Mutational series of a nanobody modelled against a plant cysteine proteinase inhibitor

The starting design was a 123-residue nanobody (VHH) that could not be placed with confidence on its target, a cysteine proteinase inhibitor from a flowering plant (Mesangiospermae). Every verdict on binding came from a prediction of the interface, so structures and outcomes alike were computed rather than measured.

Target sequence: MALVGGIKEKEGSANSLEIETLAQFAIDEHNKKENALLEFHRVVNTKEQVVAGTIYYITLEATDGDKKKIYEAKIWVKPWANFKEVQEFKYVGDADAPAEGSSS

Starting nanobody sequence: EVQLVESGGGLVQPGGSLRLSCAASGFTLSSGDYIGWVRRAPGKGEELVARIRLKTGSTYYADSVKGRFTISADISKNTAYLQMNSLRVEDTAVYYCARWWFDYSTYGYGFIWGQGTLVTVSS

Modelled complex:
């Protein structure tokens, strides 16, 4: 599959250690900015967008207190400029599946 | 010693063409690497013009050069190329070849630059 300029889900586009490093960076920046105490747990999913550099959309699981929560981080990386920036960090939902009585 | 050496710049009229070359030494243009071209013009910041991911062949082009410039690599010659067609005065800049990769030992990105080659587009 060959795509130009679009967002697509790509496993293996970056090595797993690179992605975990970016996820941790996003959590650290979020904790610092929001005075939060999230602890990285794992990467759930990654999408990339080809721009000047790469925009990574990393779905990650982090522990907030005793709860596991799902977040999406948007990180722009320009390696030739030694630049990376968290453009968005948003709560997506809880890691636990709420199936009972609270569903639509 | 790891180096990138650019060549192929020069003076050309608007509408003309040039082919820039970027010869790598001290490493092999192969999987895992990105190689690209960054340009600098007086009074303007740096602009990533084009890059290719050698592992996949995936390319990127700045909007200002789409349809006019083509990046490629010849791994057997350890060289990357930028074919520049339909050149405009605003393409005048020093063009730098750049290579980057994620460095697992430092948990950061490594990058190297060439010395640049001047492209002047003038009537």
């Amino acid at each position: 599959m060959a795509l130009v300029g679009g967002i697509k889900e790509k496993e293996g586009s970056a090595n797993s250690l690179e992605i975990e490093t970016l996820a941790q960076f996003a959590i650290d920046e979020h904790n610092k900015k929001e005075n939060a105490l999230l602890e990285f747990h794992r990467v759930v999913n990654t999408k990339e967008q080809v721009v000047a550099g790469t925009i990574y959309y990393i779905t990650l699981e982090a522990t907030d207190g005793d709860k596991k929560k799902i977040y999406e981080a948007k990180i722009w990386v320009k390696p030739w400029a030694n630049f990376k920036e968290v453009q968005e960090f948003k709560y997506v939902g809880d890691a636990d599946a709420p199936a009972e009585g609270s569903s639509s | 010693e790891v180096q990138l050496v650019e060549s192929g710049g020069g003076l050309v009229q608007p509408g003309g063409s040039l082919r820039l070359s970027c010869a790598a030494s001290g490493f092999t243009l192969s999987s895992g690497d990105y190689i690209g071209w960054v340009r600098r013009a007086p009074g303007k910041g740096e602009e990533l013009v084009a890059r290719i991911r050698l592992k996949t062949g995936s390319t990127y082009y700045a909007d200002s050069v789409k349809g006019r410039f083509t990046i490629s690599a010849d791994i057997s010659k350890n060289t990357a190329y930028l074919q520049m067609n339909s050149l405009r005065v605003e393409d005048t800049a020093v063009y730098y070849c750049a290579r980057w990769w994620f460095d697992y030992s430092t948990y950061g990105y490594g990058f190297i630059w060439g010395q640049g080659t001047l492209v002047t587009v003038s009537s």

Residues are numbered sequentially along each chain, not by an antibody scheme. All mutations were in the nanobody, whose binding loops are called CDR1, CDR2 and CDR3. Each mutant was made from, and compared with, the best design up to that point, termed the template.

Mutant 1. Tyrosine 107, in CDR3, was changed to glycine. Because the template's placement was uncertain, the tyrosine had no assignable partner. Computed binding went down, and the mutation was not kept. The mutant also lacked a reliable pose, so contacts could not explain the result. Glycine removes the side chain and loosens the backbone, and either effect may have been costly.

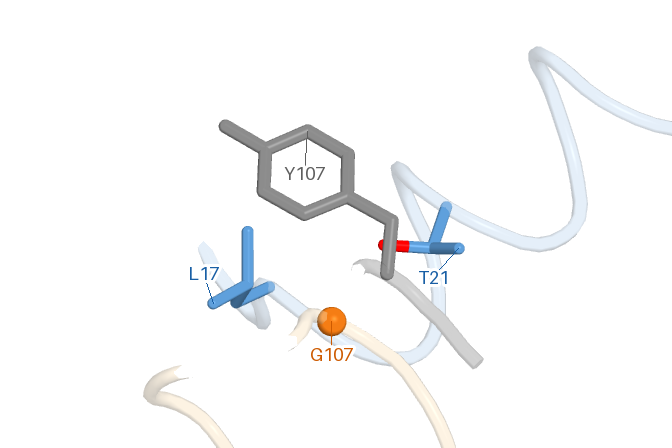
Tyrosine 107 to glycine near target Leu17 and Thr21, with the old side chain in gray, the new residue in orange and target residues in blue. Throughout, dashed lines are the polar contacts of just the one model drawn; a bond that most other predictions lack is treated as absent in the text.

Mutant 2. Arginine 51 to glycine, in CDR2, was combined with three CDR3 mutations: tyrosine 107 to valine, tyrosine 109 to leucine and phenylalanine 111 to tyrosine. None of the original residues had defined contacts. This was a poorer predicted binder, and the starting design remained the template. No dependable binding mode emerged. Three large side chains had been shortened or removed together, and the loss could not be traced to any one position.

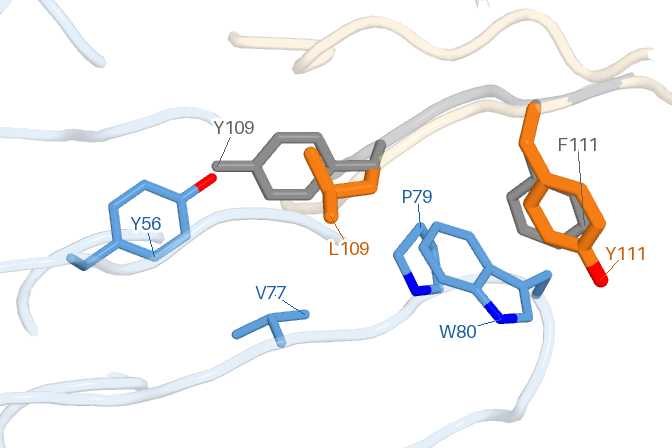
Tyrosine 109 to leucine and phenylalanine 111 to tyrosine, with target Tyr56, Val77, Pro79 and Trp80.

Mutant 3. Tyrosine 107, still without a known partner, was changed to arginine. Computed binding stayed about level, and the template was retained. The arginine lay against Leu17 on the target helix. Its charged tip sits on a hydrocarbon stem that can cover a leucine, but this contact brought no evident advantage over tyrosine.

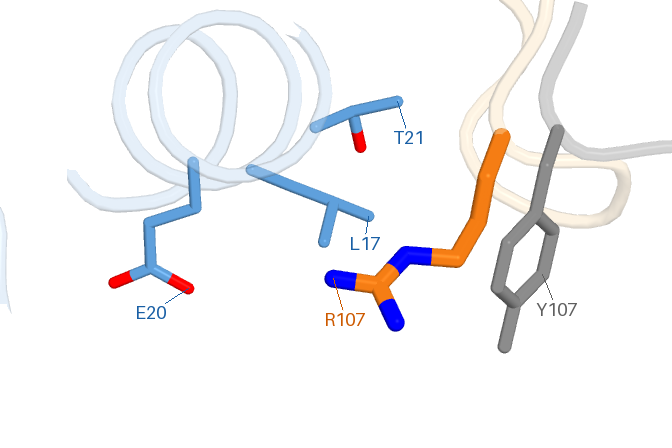
Tyrosine 107 to arginine, with target Leu17, Glu20 and Thr21.

Mutant 4. Four CDR3 residues with undefined contacts were mutated: phenylalanine 102 to tryptophan, tyrosine 104 to serine, threonine 106 to isoleucine and tyrosine 107 to arginine. The result was neither a better nor a poorer predicted binder to any clear degree, and it was set aside. Its position on the target was unresolved. The mutations may each have been neutral, or their effects may have cancelled.

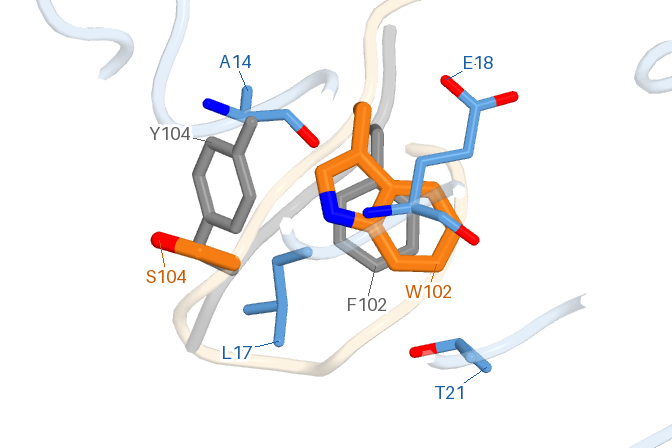
Phenylalanine 102 to tryptophan and tyrosine 104 to serine, with target Ala14, Leu17, Glu18 and Thr21.

Mutant 5. Serine 58 to isoleucine and threonine 59 to isoleucine, in CDR2, accompanied tryptophan 100 to methionine and tyrosine 109 to valine, in CDR3. What the old residues touched was again unknown. The modelled interface deteriorated, leaving the template as it was. There was no trustworthy pose to interpret, although the result suggested that scattering aliphatic side chains across the loops, at the expense of two aromatics, was not enough to create a fit.

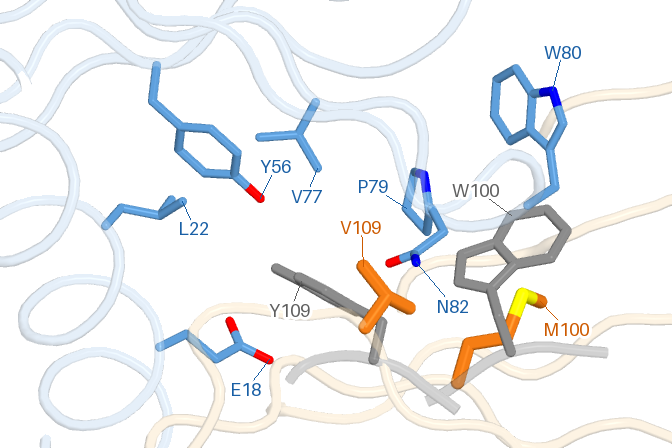
Tyrosine 109 to valine and tryptophan 100 to methionine, with target residues including Glu18, Val77, Pro79 and Trp80.

Mutant 6. The mutations were arginine 53 to isoleucine in CDR2, and tyrosine 107 to serine, tyrosine 109 to tryptophan and phenylalanine 111 to tyrosine in CDR3, all at positions without established contacts. Computed binding went up, and this mutant became the template. The nanobody now had a definable pose. Ser107 touched target Leu17, while Trp109 hydrogen-bonded to target Glu18 and rested against both that residue and Pro79. Tyr111 met target Trp80 and Asn82, and Ile53 made no persistent contact. CDR3 thus spanned the target's helix and its Trp80 loop, a plausible basis for the gain, although no single mutation could be credited.

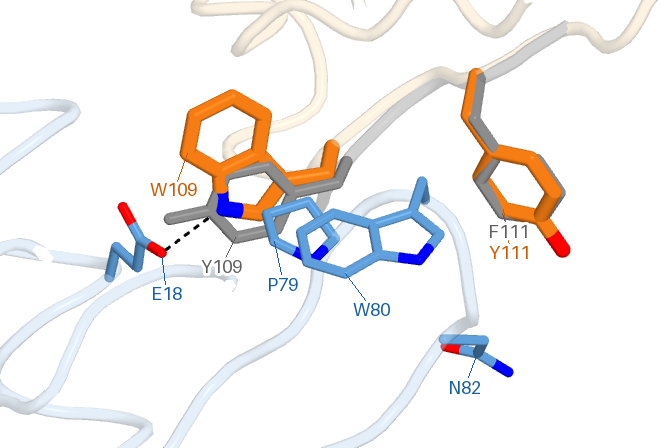
Tyrosine 109 to tryptophan and phenylalanine 111 to tyrosine, with target Glu18, Pro79, Trp80 and Asn82.

Mutant 7. CDR3 received serine 107 to arginine, glycine 108 to aspartate, tryptophan 109 to tyrosine and tyrosine 111 to phenylalanine, the last two restoring starting residues. On the target, the serine had touched Leu17, the tryptophan Glu18 and Pro79, and the tyrosine Trp80 and Asn82; the glycine had no regular partner. The modelled interface improved greatly, and all four mutations were carried forward alongside Ile53. In a shifted pose, Asp108 formed a salt bridge with target Lys84, and Arg107 stayed on target Leu17. Tyr109 preserved the tryptophan's contacts, including the hydrogen bond, and added target Val77, while Phe111 reached target Pro79 as well as Trp80 and Asn82. Two unmutated residues also gained contacts, Phe102 with target Thr21 and Tyr104 with target Leu17. The charge pair and the broader packing probably both contributed, but this mutant did not separate them.

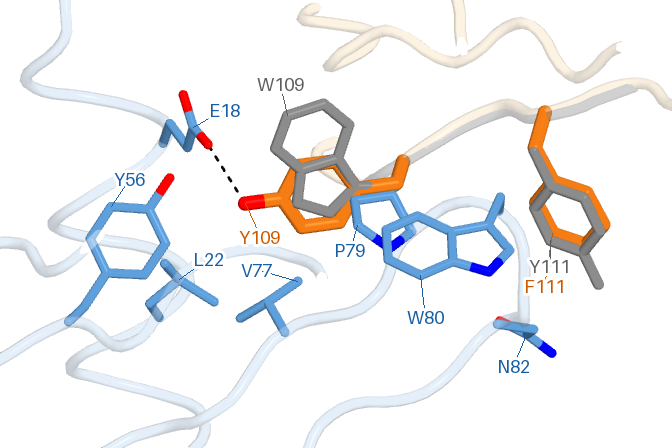
Tryptophan 109 to tyrosine and tyrosine 111 to phenylalanine, with target residues including Glu18, Val77, Pro79, Trp80 and Asn82.

Mutant 8. Phenylalanine 102, whose ring lay against Leu17, Glu18 and Thr21 of the target helix, was changed to methionine. The mutant was a far poorer predicted binder and was dropped. It could no longer be positioned reliably. Methionine is also hydrophobic, so the helix surface apparently needed something more specific, probably the breadth and rigidity of a flat ring.

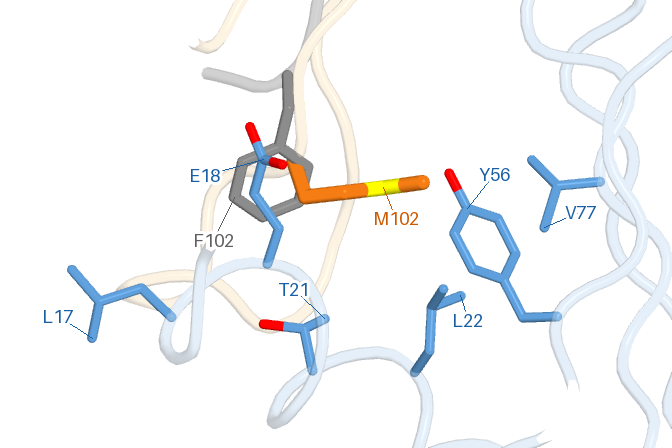
Phenylalanine 102 to methionine, with target residues including Leu17, Glu18, Thr21 and Leu22.

Mutant 9. Phenylalanine 111, near the end of CDR3, was changed to isoleucine. It had covered Pro79, Trp80 and Asn82 in the target loop. Computed binding went down sharply, and the template kept its phenylalanine. The pose moved, and Ile111 touched only Trp80. A short, branched side chain probably could not reproduce the broad face that an aromatic ring offers to proline and tryptophan.

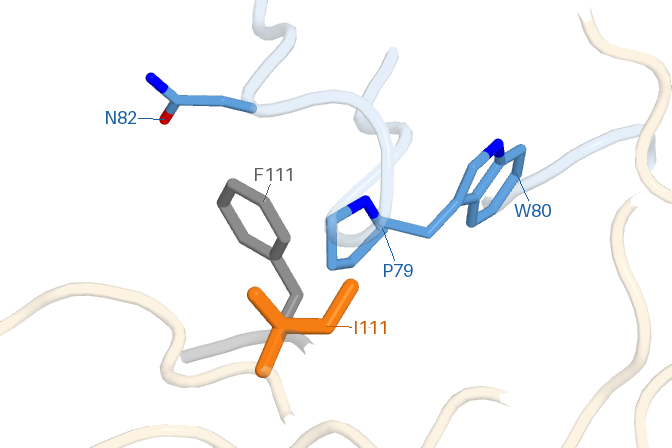
Phenylalanine 111 to isoleucine, with target Pro79, Trp80 and Asn82.

Mutant 10. Glycine 32 to lysine, in CDR1, was joined by tryptophan 100 to arginine, phenylalanine 102 to tyrosine and glycine 110 to serine, in CDR3. The tryptophan had rested on target Pro79 and Trp80 and the phenylalanine on the target helix, whereas neither glycine had a lasting contact. Computed binding was essentially unchanged, so the template stood. The nanobody nevertheless adopted a different pose, in which Arg100 hydrogen-bonded to target Thr21 and lay along Thr21 and Gln24. Lys32, Tyr102 and Ser110 did not engage the target consistently. The tie therefore seemed to reflect an alternative arrangement, and it did not show that the template's pose tolerated these mutations.

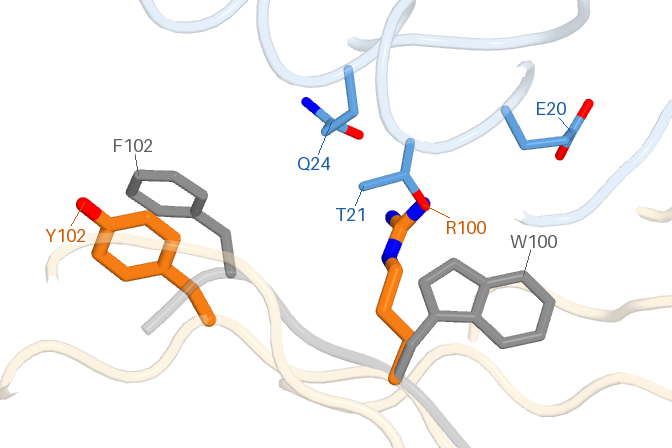
Tryptophan 100 to arginine and phenylalanine 102 to tyrosine, with target Glu20, Thr21 and Gln24.

Mutant 11. Arginine 107, which leaned on target Leu17, was changed to leucine. This gave a better predicted binder, which became the template. Leu107 touched the same target residue, so the gain probably lay in the quality of the contact: leucine offers a compact nonpolar surface without bringing a charge beside a hydrophobic partner. That reading was consistent with the single mutations of the starting design, where glycine had fallen below tyrosine and arginine had only matched it.

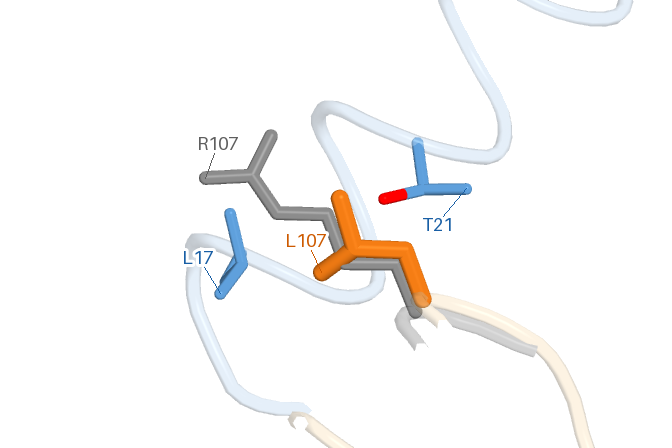
Arginine 107 to leucine, with target Leu17 and Thr21.

Mutant 12. Tyrosine 109 was changed to phenylalanine, a difference of one hydroxyl group. The tyrosine had hydrogen-bonded to target Glu18 while sitting among Glu18, Val77 and Pro79. The modelled interface deteriorated severely, and the mutation was rejected. Phe109 retained the same neighbours, but the hydrogen bond was gone and the pose shifted. Packing alone thus appeared insufficient here. Tryptophan, which had made this bond in mutant 6, shares with tyrosine the donor group that phenylalanine lacks.

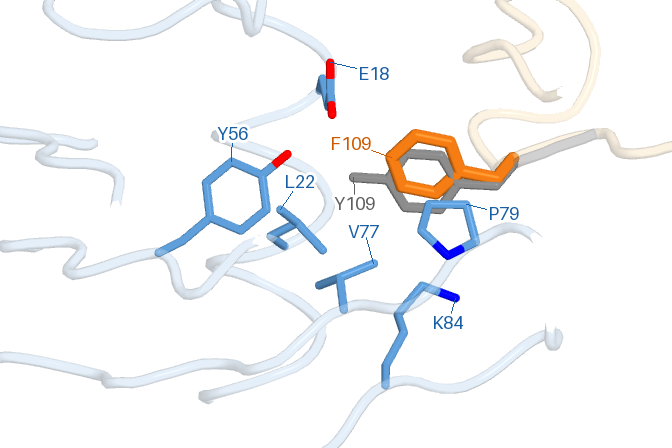
Tyrosine 109 to phenylalanine, with target residues including Glu18, Val77, Pro79 and Lys84.

Mutant 13. All three loops were altered, by tyrosine 34 to threonine in CDR1, arginine 51 to tryptophan in CDR2, and tryptophan 100 to leucine and phenylalanine 102 to tyrosine in CDR3. Tyr34 had no stable partner and Arg51 only grazed target Val50, while Trp100 and Phe102 lay on the target's Trp80 loop and helix, respectively. Computed binding went down steeply, and none of the mutations was kept. The mutant had no well-defined placement. Disturbing both CDR3 contacts was a plausible cause, although the other two mutations could not be excluded.

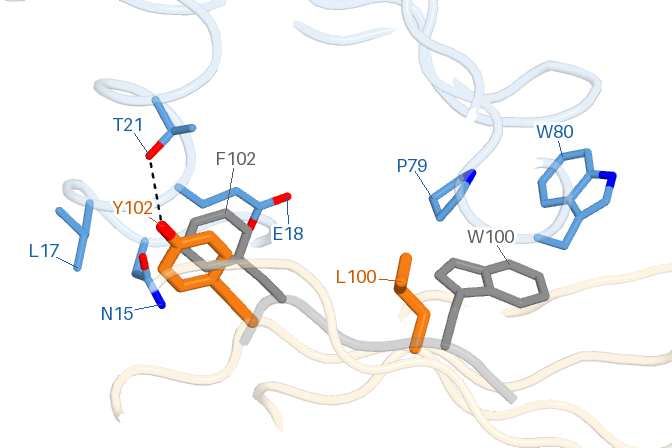
Phenylalanine 102 to tyrosine and tryptophan 100 to leucine, with target residues including Leu17, Glu18, Thr21, Pro79 and Trp80.

Mutant 14. Isoleucine 53, a CDR2 residue with no sustained target contact, was changed to methionine. The modelled interface was about as good as before, and isoleucine stayed in the template. Methionine likewise found no regular partner, as might be expected for an exchange of similar side chains outside the contact surface.

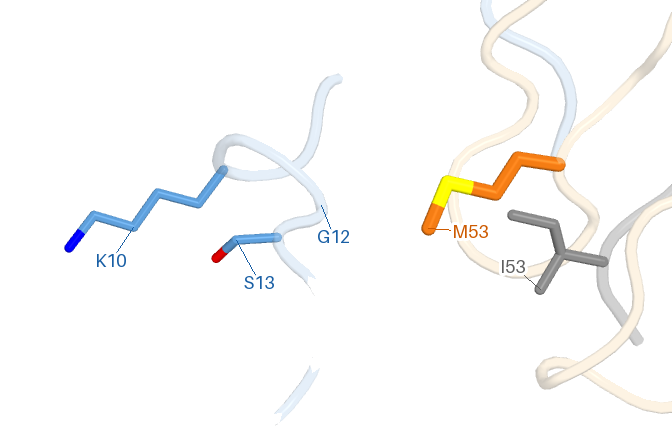
Isoleucine 53 to methionine, with target Lys10, Gly12 and Ser13.

Mutant 15. Aspartate 108, the CDR3 residue salt-bridged to Lys84 on a target strand, was changed to glutamine. A poorer predicted binder resulted, and the aspartate was retained. Gln108 held no consistent contact, and the nanobody shifted on the target. Glutamine is longer and uncharged, so the result suggested that the charge pair was useful and had supplied part of the gain in mutant 7.

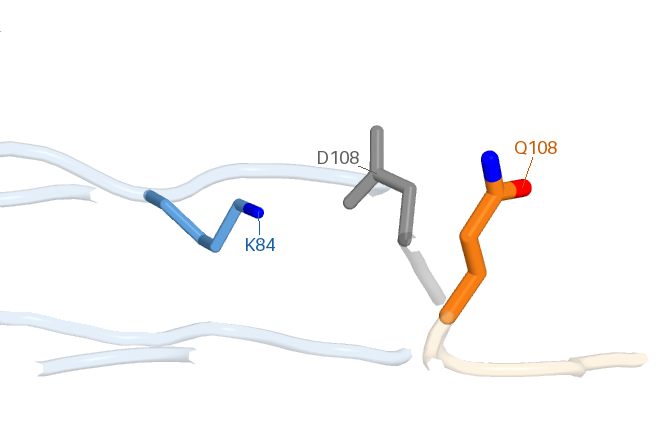
Aspartate 108 to glutamine, with target Lys84.

Mutant 16. Serine 58 to tyrosine, in CDR2, was combined with tryptophan 100 to arginine, tyrosine 109 to phenylalanine and phenylalanine 111 to arginine. The serine had just brushed target Glu9, Trp100 and Phe111 had both contacted target Trp80, and Tyr109 had bonded to target Glu18. The mutant was a much poorer predicted binder than the template and was discarded. Its pose was too uncertain for contacts to be assigned. The mutation at 109 had been very damaging alone, and replacing two aromatics with charged residues beside Trp80 may have added to the cost.

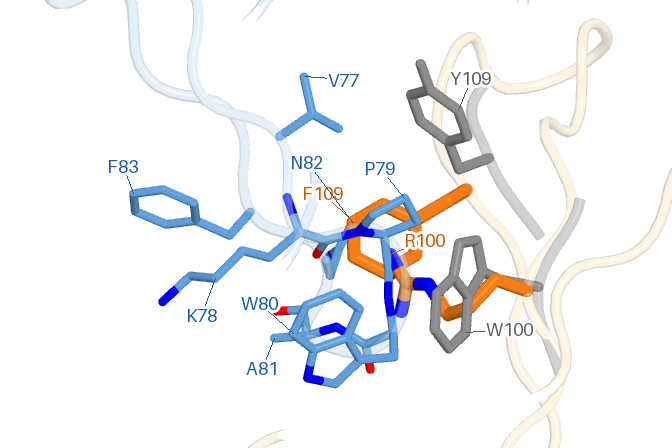
Tyrosine 109 to phenylalanine and tryptophan 100 to arginine, with the target segment from Val77 to Phe83.

Mutant 17. Tryptophan 100, which contacted target Pro79 and Trp80, was changed to arginine on its own. Computed binding went down, and the template was unchanged. As in mutant 10, the nanobody took up a different pose, this time with Arg100 lying against and hydrogen-bonding to both Thr21 and Gln24 of the target. These polar contacts apparently did not repay the lost ring packing. Mutant 10 had other mutations and an earlier template, either of which might explain why it had held level.

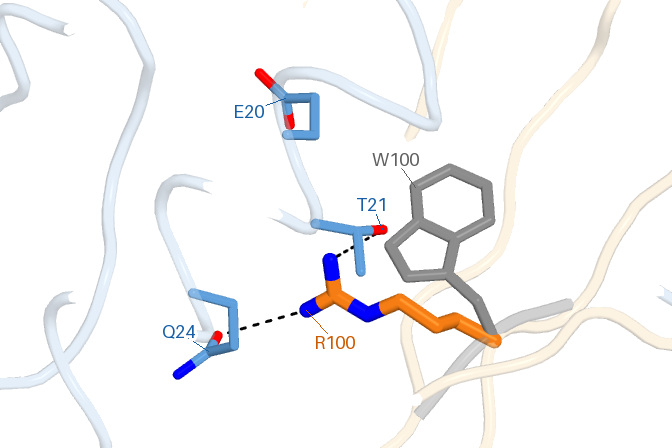
Tryptophan 100 to arginine, with target Glu20, Thr21 and Gln24.

Mutant 18. Lysine 55 to arginine, in CDR2, accompanied phenylalanine 102 to arginine, leucine 107 to isoleucine and tyrosine 109 to phenylalanine. The lysine had no persistent partner, whereas all three CDR3 residues had engaged the target helix, around Leu17 and Glu18. The modelled interface deteriorated markedly, and the template was kept. No credible pose remained. The loss agreed with the sensitivity of positions 102 and 109 to single mutations, and it said little about the two conservative exchanges at 55 and 107.

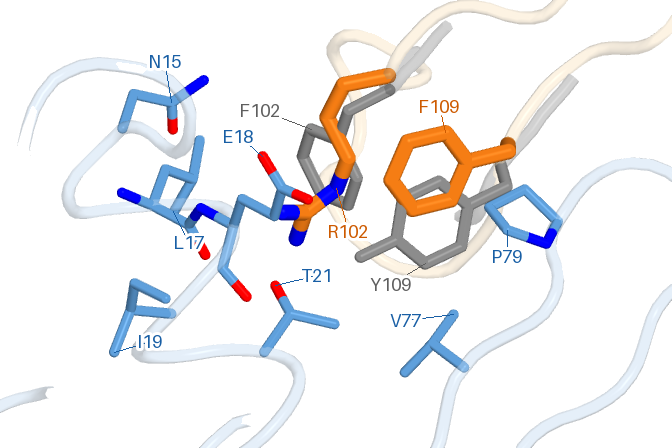
Tyrosine 109 to phenylalanine and phenylalanine 102 to arginine, with target residues including Leu17, Glu18, Thr21, Val77 and Pro79.

Mutant 11 ranked highest in the series. It was a far better predicted binder than the starting design, and its interface was modelled with confidence. Its net mutations were arginine 53 to isoleucine, tyrosine 107 to leucine and glycine 108 to aspartate.

Final nanobody sequence: EVQLVESGGGLVQPGGSLRLSCAASGFTLSSGDYIGWVRRAPGKGEELVARIILKTGSTYYADSVKGRFTISADISKNTAYLQMNSLRVEDTAVYYCARWWFDYSTLDYGFIWGQGTLVTVSS

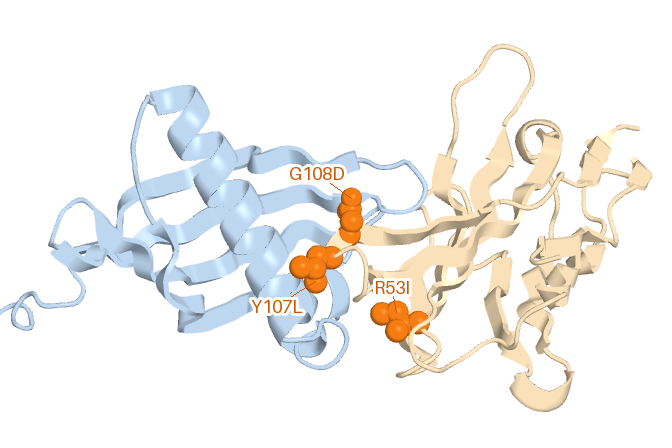
The whole final complex, with the target in pale blue, the nanobody in pale orange and side chains that differ from the start as orange spheres.

Several contacts in this complex were never tested by a single mutation. Nanobody Tyr104 hydrogen-bonded to target Asn15 and touched Leu17, and Tyr60 of CDR2 covered target Val50, Val51 and Ala52. From the framework, Leu48 met target Ala52 and Trp80, while Trp113 lay against target Trp80 and hydrogen-bonded to its backbone.

Overall, the predictions favored a CDR3 that bridged the target's helix and its Trp80 loop. Against the helix, they preferred phenylalanine at nanobody position 102 and a nonpolar leucine at 107, beside target Leu17. Against the loop, they preferred large aromatics, tryptophan at 100 and phenylalanine at 111. Between these surfaces they favored a ring at 109 that could donate a hydrogen bond to target Glu18, as tyrosine did, and next to it an aspartate at 108 to pair with target Lys84. Position 53 accepted either isoleucine or methionine. The changes to avoid, on these predictions, were replacing the rings at 102 or 111 with aliphatic side chains, removing the donor at 109 and, less severely, neutralizing 108, placing arginine alone at 100 or reducing 107 to glycine.